# Side-chain replacements in a nanobody against cytochrome c552

The binder covers a patch of cytochrome c552 from Aquificota where a loop lies alongside two helical stretches, mixing exposed hydrophobic side chains with polar and charged ones. The binder is a 116-residue nanobody. All complex structures here are predicted, and every effect on binding is computed rather than measured.

Target sequence: MKKLLLAGLAVAGLTFAADGKAIFQQKGCGSCHQANVDTVGPSLKKIAQAYAGKEDQLIKFLKGEAPAIVDPAKEAIMKPQLTMLKGLSDAELKALADFILSHK

Starting nanobody: EVQLVESGGGQVETGGSLRLSCQASGSGFSNYLLAWFRQRPGKEREFVATINPGGIFTTYGSSVKGRFTISRDNAKSTVYLQMNSLKPEDTAVYYCYALRATLDSWGQGTQVTVSS

A model of the two together, with the target as the first chain:
């Protein structure tokens, strides 16, 4: 039997790592949340600063399980938007939160 | 800042339909998130629907999803609420709402009454 190939392949792993930026874009979050400026809602910088060291609390908020920190007076409008995140896995929610928090 | 005036309310029988309109005046309508809220008798004002500035993303309260449709026409500075399959529990004052950062505006409201 011929040995055909033993070349070590650097097979880039088929990773299903969640892509927080892609989720942010696909769910339309950028229509209200820009990186450095308040538009419809607070900037990602403002959100990241408010949630620094509080990623678990941000993830709970994204699930609709915690009150807003950044603009609680507008919670009645922001909380229903979170329904677009229903069906995301915990890994996807963490990736989204990490993307938001990277805007410090 | 925008000013908002609702119209299209009235009395309708169960199972009927109404279309609410909200006309905005002022500048920058296309940059606002638009929403409808309602206040049922003896209840707090509650969320009904939103539509983002681009008109692509909408959300609905669970009690109205599948029956109500929000839309906007930026050229006419108008947001709409199409209400189908109306029920007596939909009886409320309906309020138009516009939001951009710290700027928000409420309309005066329009009464919808659904009779059995």
């Amino acid at each position: 039997m011929k040995k055909l190939l033993l070349a070590g392949l650097a097979v880039a792993g088929l990773t299903f790592a969640a892509d927080g930026k892609a989720i942010f874009q696909q769910k339309g979050c950028g229509s209200c949340h820009q990186a450095n400026v308040d538009t419809v809602g607070p900037s990602l910088k403002k959100i990241a600063q408010a949630y620094a060291g509080k990623e678990d609390q941000l993830i709970k908020f994204l699930k609709g399980e915690a009150p807003a920190i950044v603009d609680p007076a507008k919670e009645a409008i922001m909380k229903p938007q979170l329904t677009m995140l229903k069906g995301l896995s915990d890994a996807e929610l963490k990736a989204l939160a990490d993307f938001i928090l990277s805007h410090k | 800042e925008v000013q908002l005036v609702e119209s299209g309310g009235g009395q309708v029988e169960t199972g009927g339909s109404l279309r609410l309109s909200c006309q905005a005046s002022g500048s920058g309508f296309s940059n606002y998130l638009l929403a409808w809220f309602r206040q049922r008798p003896g209840k707090e004002r509650e969320f009904v629907a939103t539509i983002n500035p681009g008109g692509i993303f909408t959300t609905y309260g669970s009690s109205v999803k599948g029956r109500f449709t929000i839309s906007r026409d930026n050229a006419k500075s108008t947001v709409y609420l199409q209400m189908n399959s109306l029920k007596p529990e939909d009886t409320a004052v309906y309020y138009c709402y516009a939001l951009r950062a710290t700027l928000d505006s409420w309309g005066q409201g329009t009464q919808v009454t659904v009779s059995s």

Numbering runs sequentially along each chain and follows no antibody scheme. At the outset, the binder's CDR3 meets target Thr39, Val40 and Lys74, while CDR2 reaches from target Lys27 and Ser31 across to Gln81. Binder Leu33, Phe37 and Tyr97 gather around target Ile77. Every replacement is made in the binder, on the current lead, which is initially the starting nanobody.

## T50H, F57D and T59I

In CDR2, Thr50 and Thr59 both hydrogen-bond to target Gln81 and touch Ile77 and Pro80, respectively. Phe57 lies against target Lys27 and Gly28. Introduced into the current lead, these replacements produce a large loss in predicted binding. No reliable complex emerges. Losing both hydroxyls and an aromatic ring is plausibly costly, though their shares cannot be separated.

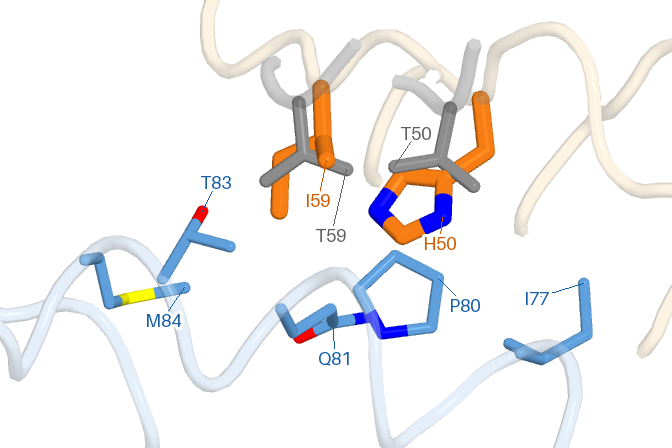
T59I and T50H near target Ile77, Pro80 and Gln81, with old side chains gray, new ones orange and target residues blue. Each close-up shows one of several predicted models, with close polar atoms joined by dashes; a bond that most other predictions lack is treated as absent in the text.

## A101L

Ala101, in CDR3, forms backbone hydrogen bonds with target Thr39 and Val40. With A101L on the binder, predicted binding is down against the current lead. The model cannot place this candidate with confidence, so contacts offer no explanation, and the starting design stays.

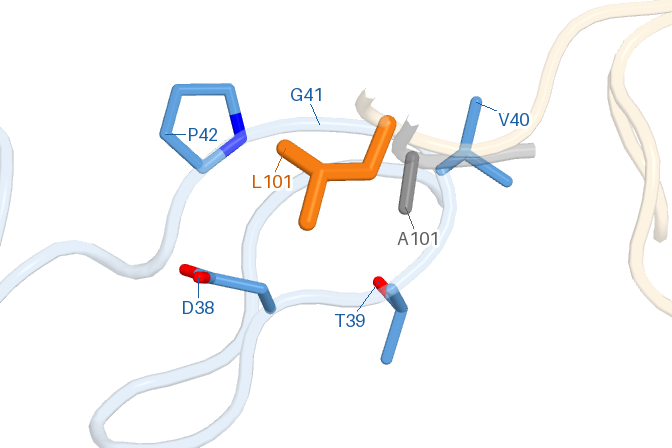
A101L beside the target loop from Asp38 to Pro42.

## R100Y, A101L and T102P

Arg100 touches target Thr39, Ala101 pairs with the target loop's backbone, and Thr102 has no stable contact. This variant is expected to gain substantial affinity, and it becomes the current lead.

Tyr100 stays against target Thr39. Leu101 keeps the backbone bond to Thr39 and spreads over Asp38, Val40, Gly41 and Pro42, while binder Thr50 and Leu99 leave target Ile77. Since A101L alone is unfavorable, leucine appears to need one or both new neighbors. Pro102 has no steady contact but may stiffen CDR3 in a suitable shape.

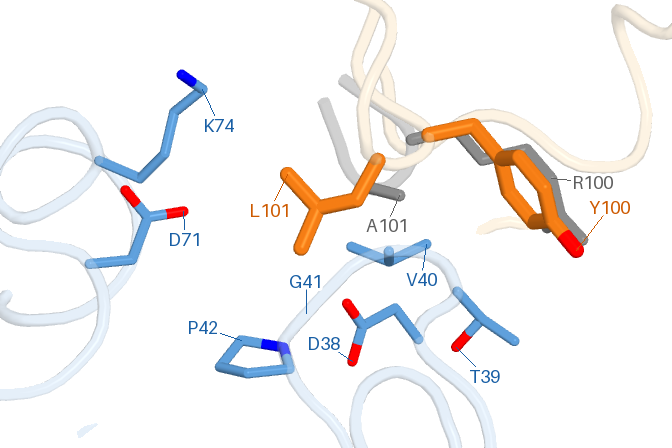
A101L and R100Y with target Asp38 to Pro42, Asp71 and Lys74.

## L33Q, P53L and F57G

Leu33, in CDR1, contacts target Val40 and Ile77. Pro53 also meets Val40, and Phe57 now touches target Gly28 and Met84. Predicted binding by this variant trails that of the current lead by far. Its position on the target is uncertain. A polar amide between hydrophobic side chains, a lost proline and a missing ring could each contribute.

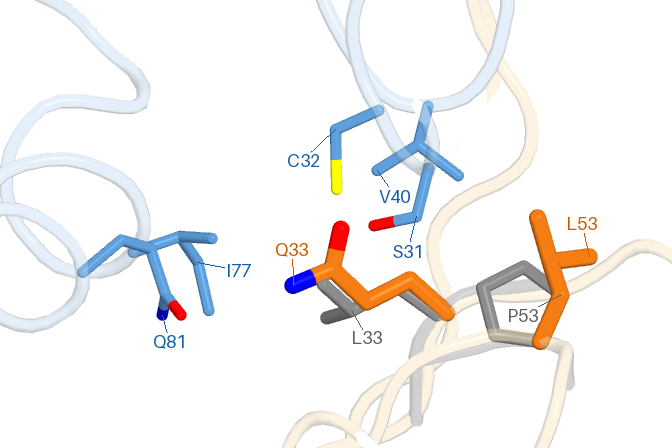
L33Q and P53L, with the variant laid onto the earlier design's pose, near target Ser31, Val40 and Ile77.

## L99N, Y100V and L101Y

These CDR3 residues contact target Lys74, Thr39 and the Asp38 to Pro42 loop, respectively. Bearing the three replacements, the binder is predicted to bind much less strongly. No dependable arrangement is found. Tyrosine may be too bulky at 101, but the other two changes could matter as much.

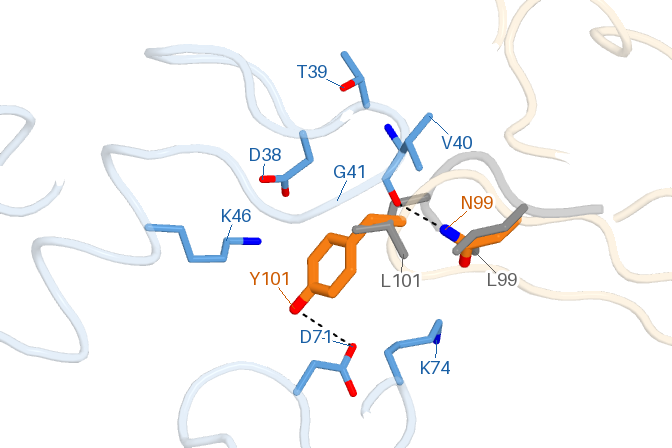
L101Y and L99N near target Thr39, Val40, Asp71 and Lys74.

## L101E

Leu101 covers target Asp38, Val40, Gly41 and Pro42. Introduced into the current lead, L101E produces a large loss in computed binding. Glu101 keeps the backbone bond and forms a salt bridge with target Lys74, but binder Asp104 loses its own bridge to that lysine. The new carboxylate also sits near target Asp71. Charge repulsion and reduced nonpolar coverage probably outweigh a salt bridge that has merely changed partners.

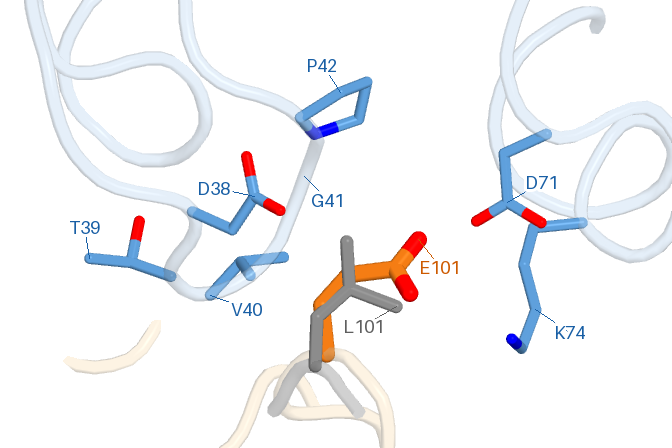
L101E with target Asp38 to Pro42, Asp71 and Lys74.

## T59L

Thr59 touches and hydrogen-bonds to target Gln81. T59L sends predicted binding sharply down from the current lead. Leu59 contacts target Pro80 and Gln81 but has no hydroxyl, and binder Thr50 loses its bond to Gln81 too. Nonpolar contact seems a poor exchange for satisfying the glutamine's amide.

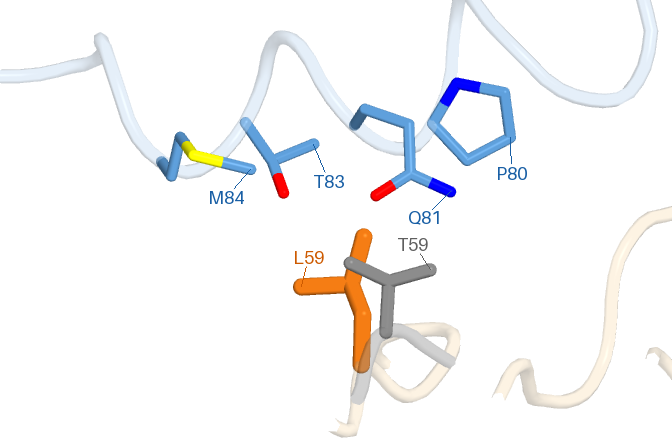
T59L beside target Pro80, Gln81, Thr83 and Met84.

## N52F

Asn52, in CDR2, rests against target Ser31. The N52F variant is expected to gain affinity and takes over as the current lead. Phe52 spans target Ser31 and Gln81, and binder Phe47, Thr50 and Phe57 add contacts with target Ile77, Gln81 and Gln26, respectively. The ring likely fills space between the helices and helps seat its neighbors.

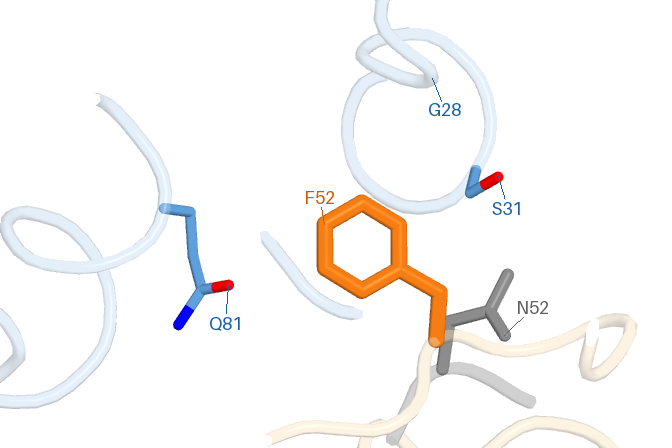
N52F with target Gly28, Ser31 and Gln81.

## D104V

Asp104, in CDR3, lies against target Lys74. Modelled binding by the D104V variant falls far short of the current lead's, and the complex is poorly defined. Although the earlier salt bridge is not evident in this lead, a negative charge near the lysine may still help, or aspartate may support the shape of CDR3.

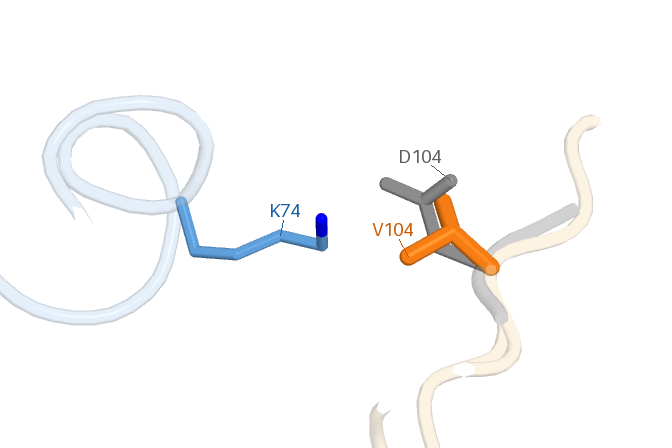
D104V, with the variant laid onto the earlier design's pose, beside target Lys74.

## F57Q

Phe57 now covers target Gln26, Lys27, Gly28 and Met84. Bearing F57Q, the binder is predicted to bind less strongly. Gln57 hydrogen-bonds to the backbone of target Lys27, but binder Phe52 shifts from target Ser31 to Met84, and binder Pro53 leaves target Val40. The new bond apparently cannot make up for the ring's broad coverage.

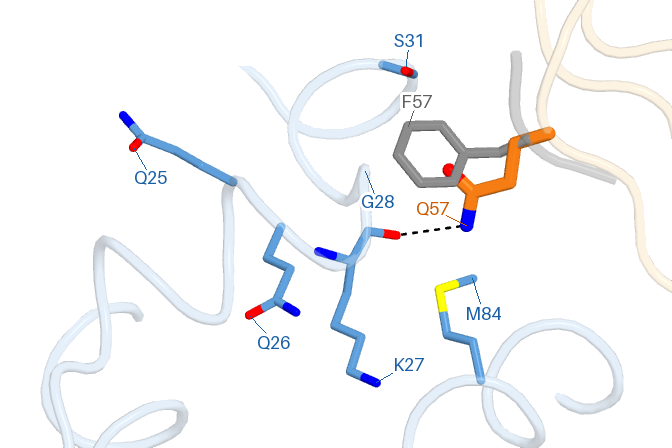
F57Q with target Gln25 to Gly28, Ser31 and Met84.

## F57L, L99M and L101M

Phe57 spans target Gln26 to Gly28 and Met84, Leu99 contacts target Val40 and Lys74, and Leu101 covers the target loop and Lys74. Together, the replacements produce a large loss in predicted binding. Leu57 retains only Gly28 and Met84, Met99 trades Val40 for Ile77, and Met101 gives up Asp38 and Lys74 while reaching Asp71. All three remain hydrophobic, which suggests that shape matters too.

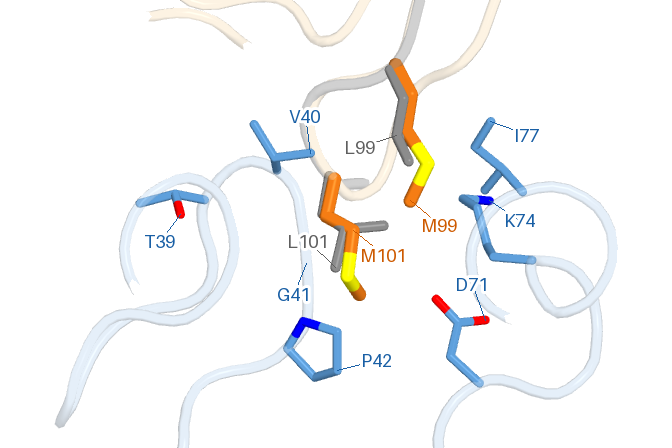
L101M and L99M near target Val40, Asp71, Lys74 and Ile77.

## F52A, F57V and Y100K

Phe52 bridges target Ser31 and Gln81, Phe57 covers the patch around target Gly28, and Tyr100 meets target Thr39 and Val40. With these replacements, computed binding is down against the current lead. Each new side chain only grazes the target. The loss of aromatic surface is the likely cause, with no single ring identifiable as responsible.

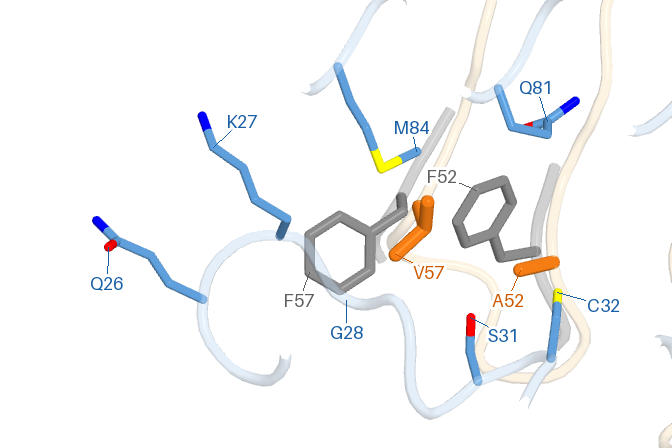
F57V and F52A near target Gly28, Ser31, Gln81 and Met84.

## N31K, L101S and P102T

Binder Asn31, in CDR1, brushes target Val40. Leu101 covers the target loop, and Pro102 has no lasting contact. This variant is expected to lose affinity. Lys31 remains peripheral and Thr102 finds no steady partner, while Ser101 keeps only the backbone bond to target Thr39. Lost leucine coverage is a plausible cause, though removing the proline may contribute.

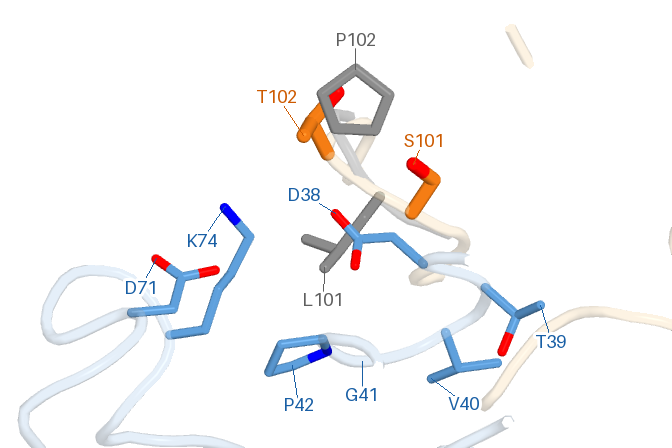
L101S and P102T with target Asp38 to Pro42, Asp71 and Lys74.

## A35W, L99I and Y100L

Ala35 sits at the edge of contact with target Ile77, Leu99 meets target Val40 and Lys74, and Tyr100 meets Thr39 and Val40. Predicted binding by this variant lags far behind the current lead's. The model settles on no convincing complex. Tryptophan could crowd the space near Ile77, but its effect is not isolated from the CDR3 changes.

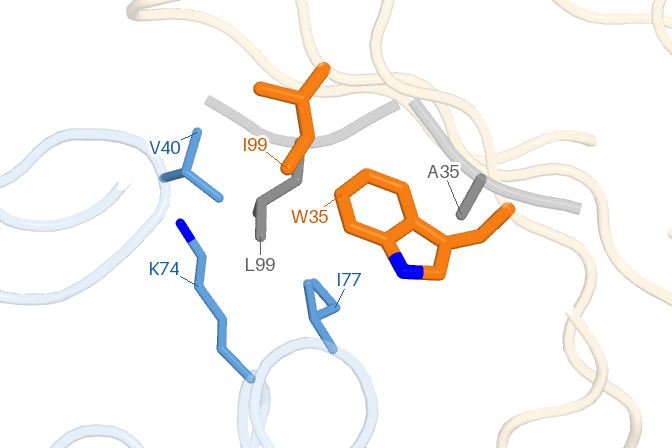
L99I and A35W near target Val40, Lys74 and Ile77.

## F57L, Y100G and L101G

Phe57 contacts the target's Gly28 patch and Met84, while Tyr100 and Leu101 cover the target loop. Bearing these replacements, the binder is modelled as binding far less strongly. Leu57 holds only Met84, both glycines make marginal contact, and the backbone bond to target Thr39 disappears. Binder Pro102 gains a backbone hydrogen bond to target Lys74, probably small compensation for lost surface and a more flexible CDR3.

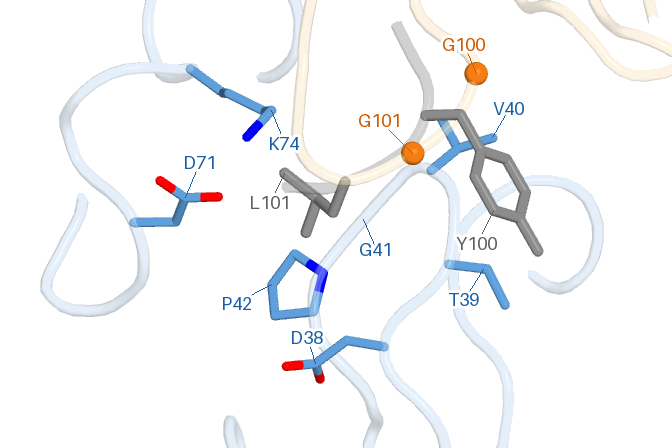
L101G and Y100G with target Asp38 to Pro42, Asp71 and Lys74.

## F57L

Here the only residue replaced is Phe57, which touches target Gln26, Lys27, Gly28 and Met84. Introduced into the current lead, F57L produces a large loss in predicted binding. Leu57 just skims Lys27 and Gly28, and binder Thr59 loses close contact with target Gln81. A flat ring seems to suit this patch, where glycine leaves the backbone exposed.

This replacement could account for much of the loss in both earlier candidates containing it. The contacts do not explain why F57Q and the combination containing F57V lose less.

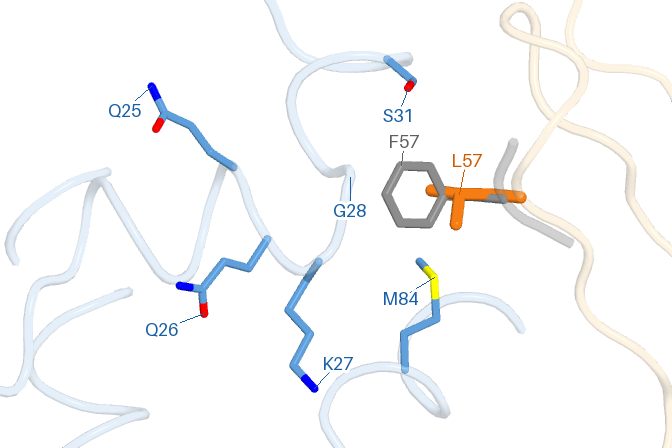
F57L with target Gln25 to Gly28, Ser31 and Met84.

## P102V

Pro102 makes no persistent contact with the target. With P102V, predicted binding is down from the current lead. Val102 touches target Gly41 and hydrogen-bonds through its backbone to target Thr39 and Lys74, but binder Leu101 loses Asp38, Val40 and Gly41. Proline therefore seems to act indirectly, holding its neighbor against the target loop.

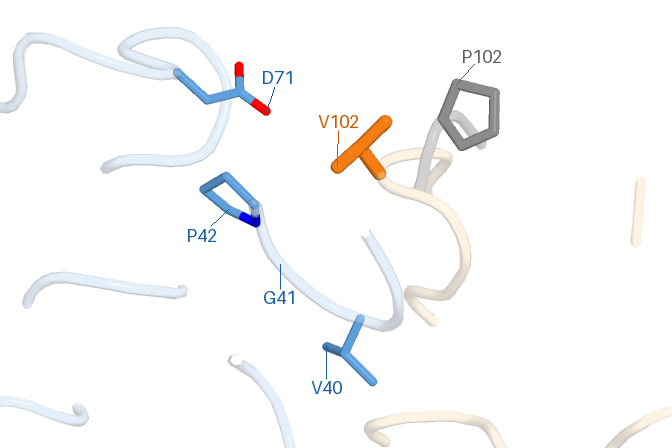
P102V near target Val40, Gly41, Pro42 and Asp71.

## N31E, F57S and L99V

Binder Asn31 lightly contacts target Val40, Phe57 covers the target's Gly28 patch and Met84, and Leu99 meets target Val40 and Lys74. This variant is expected to lose a great deal of affinity. It has no reliably modelled placement. Losing the ring fits the other results at 57, though the added charge and shorter Val99 may also count.

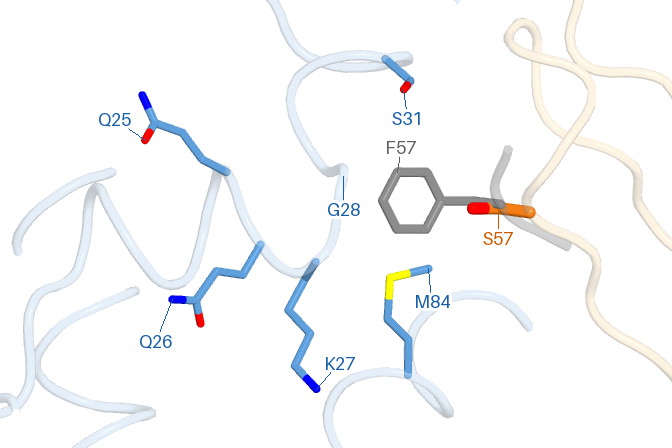
F57S with target Gln25 to Gly28, Ser31 and Met84.

## F57M, Y100R and L101T

Phe57 spans target Gln26 to Gly28 and Met84, Tyr100 meets target Thr39 and Val40, and Leu101 extends from the target loop to Lys74. Computed binding by this variant trails the current lead's by a wide margin. Met57 keeps only Gly28 and Met84, and Arg100 makes glancing contact. Thr101 adds hydrogen bonds to the Val40 backbone but no longer reaches Pro42 or Lys74. The extra polar bonds apparently fail to offset the combined loss of coverage.

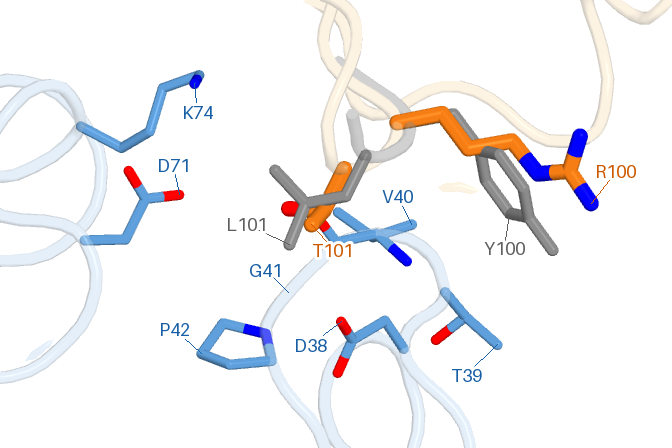
L101T and Y100R with target Asp38 to Pro42, Asp71 and Lys74.

## The final design and what the target favors

The best design overall carries N52F, R100Y, A101L and T102P. It is predicted to bind far better than the starting nanobody, with moderate confidence in the modelled interface.

Final nanobody: EVQLVESGGGQVETGGSLRLSCQASGSGFSNYLLAWFRQRPGKEREFVATIFPGGIFTTYGSSVKGRFTISRDNAKSTVYLQMNSLKPEDTAVYYCYALYLPLDSWGQGTQVTVSS

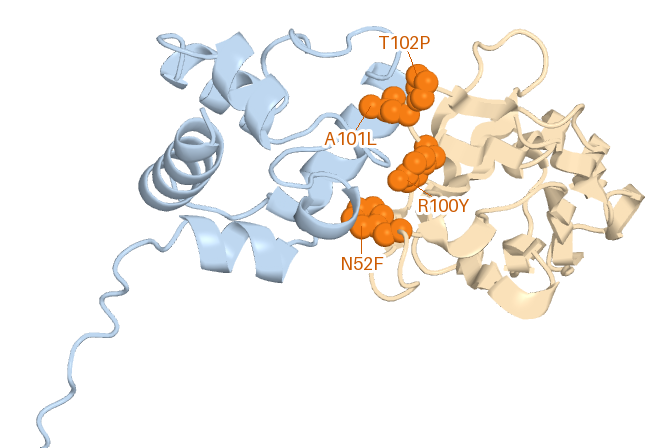
The final complex, with the target pale blue, the binder pale orange and side chains that differ from the start as orange spheres.

Along the target's Asp38 to Pro42 loop, the predictions favor binder Tyr100, Leu101 and Pro102 as a unit. Leucine supplies nonpolar coverage beside a backbone bond to target Thr39, and proline appears to position it. Tyrosine's own contribution is never isolated.

In CDR2, the predictions favor aromatic rings at 52, between target Ser31 and Gln81, and at 57, over target Gln26 to Gly28 and Met84. They also favor the small hydroxyl-bearing Thr59, which joins Thr50 in hydrogen-bonding to target Gln81, and the acidic Asp104 near target Lys74. Binder Leu33, Phe37, Phe47, Pro53, Tyr97 and Leu99 form a hydrophobic surface around target Val40 and Ile77, though none is tested alone.

The predictions argue against an acid at 101 near target Asp71, aliphatic replacements for Thr59 or Asp104, and giving up the ring at 57 or the proline at 102. New hydrogen bonds or salt bridges are not favored when they cost close, well-shaped contact.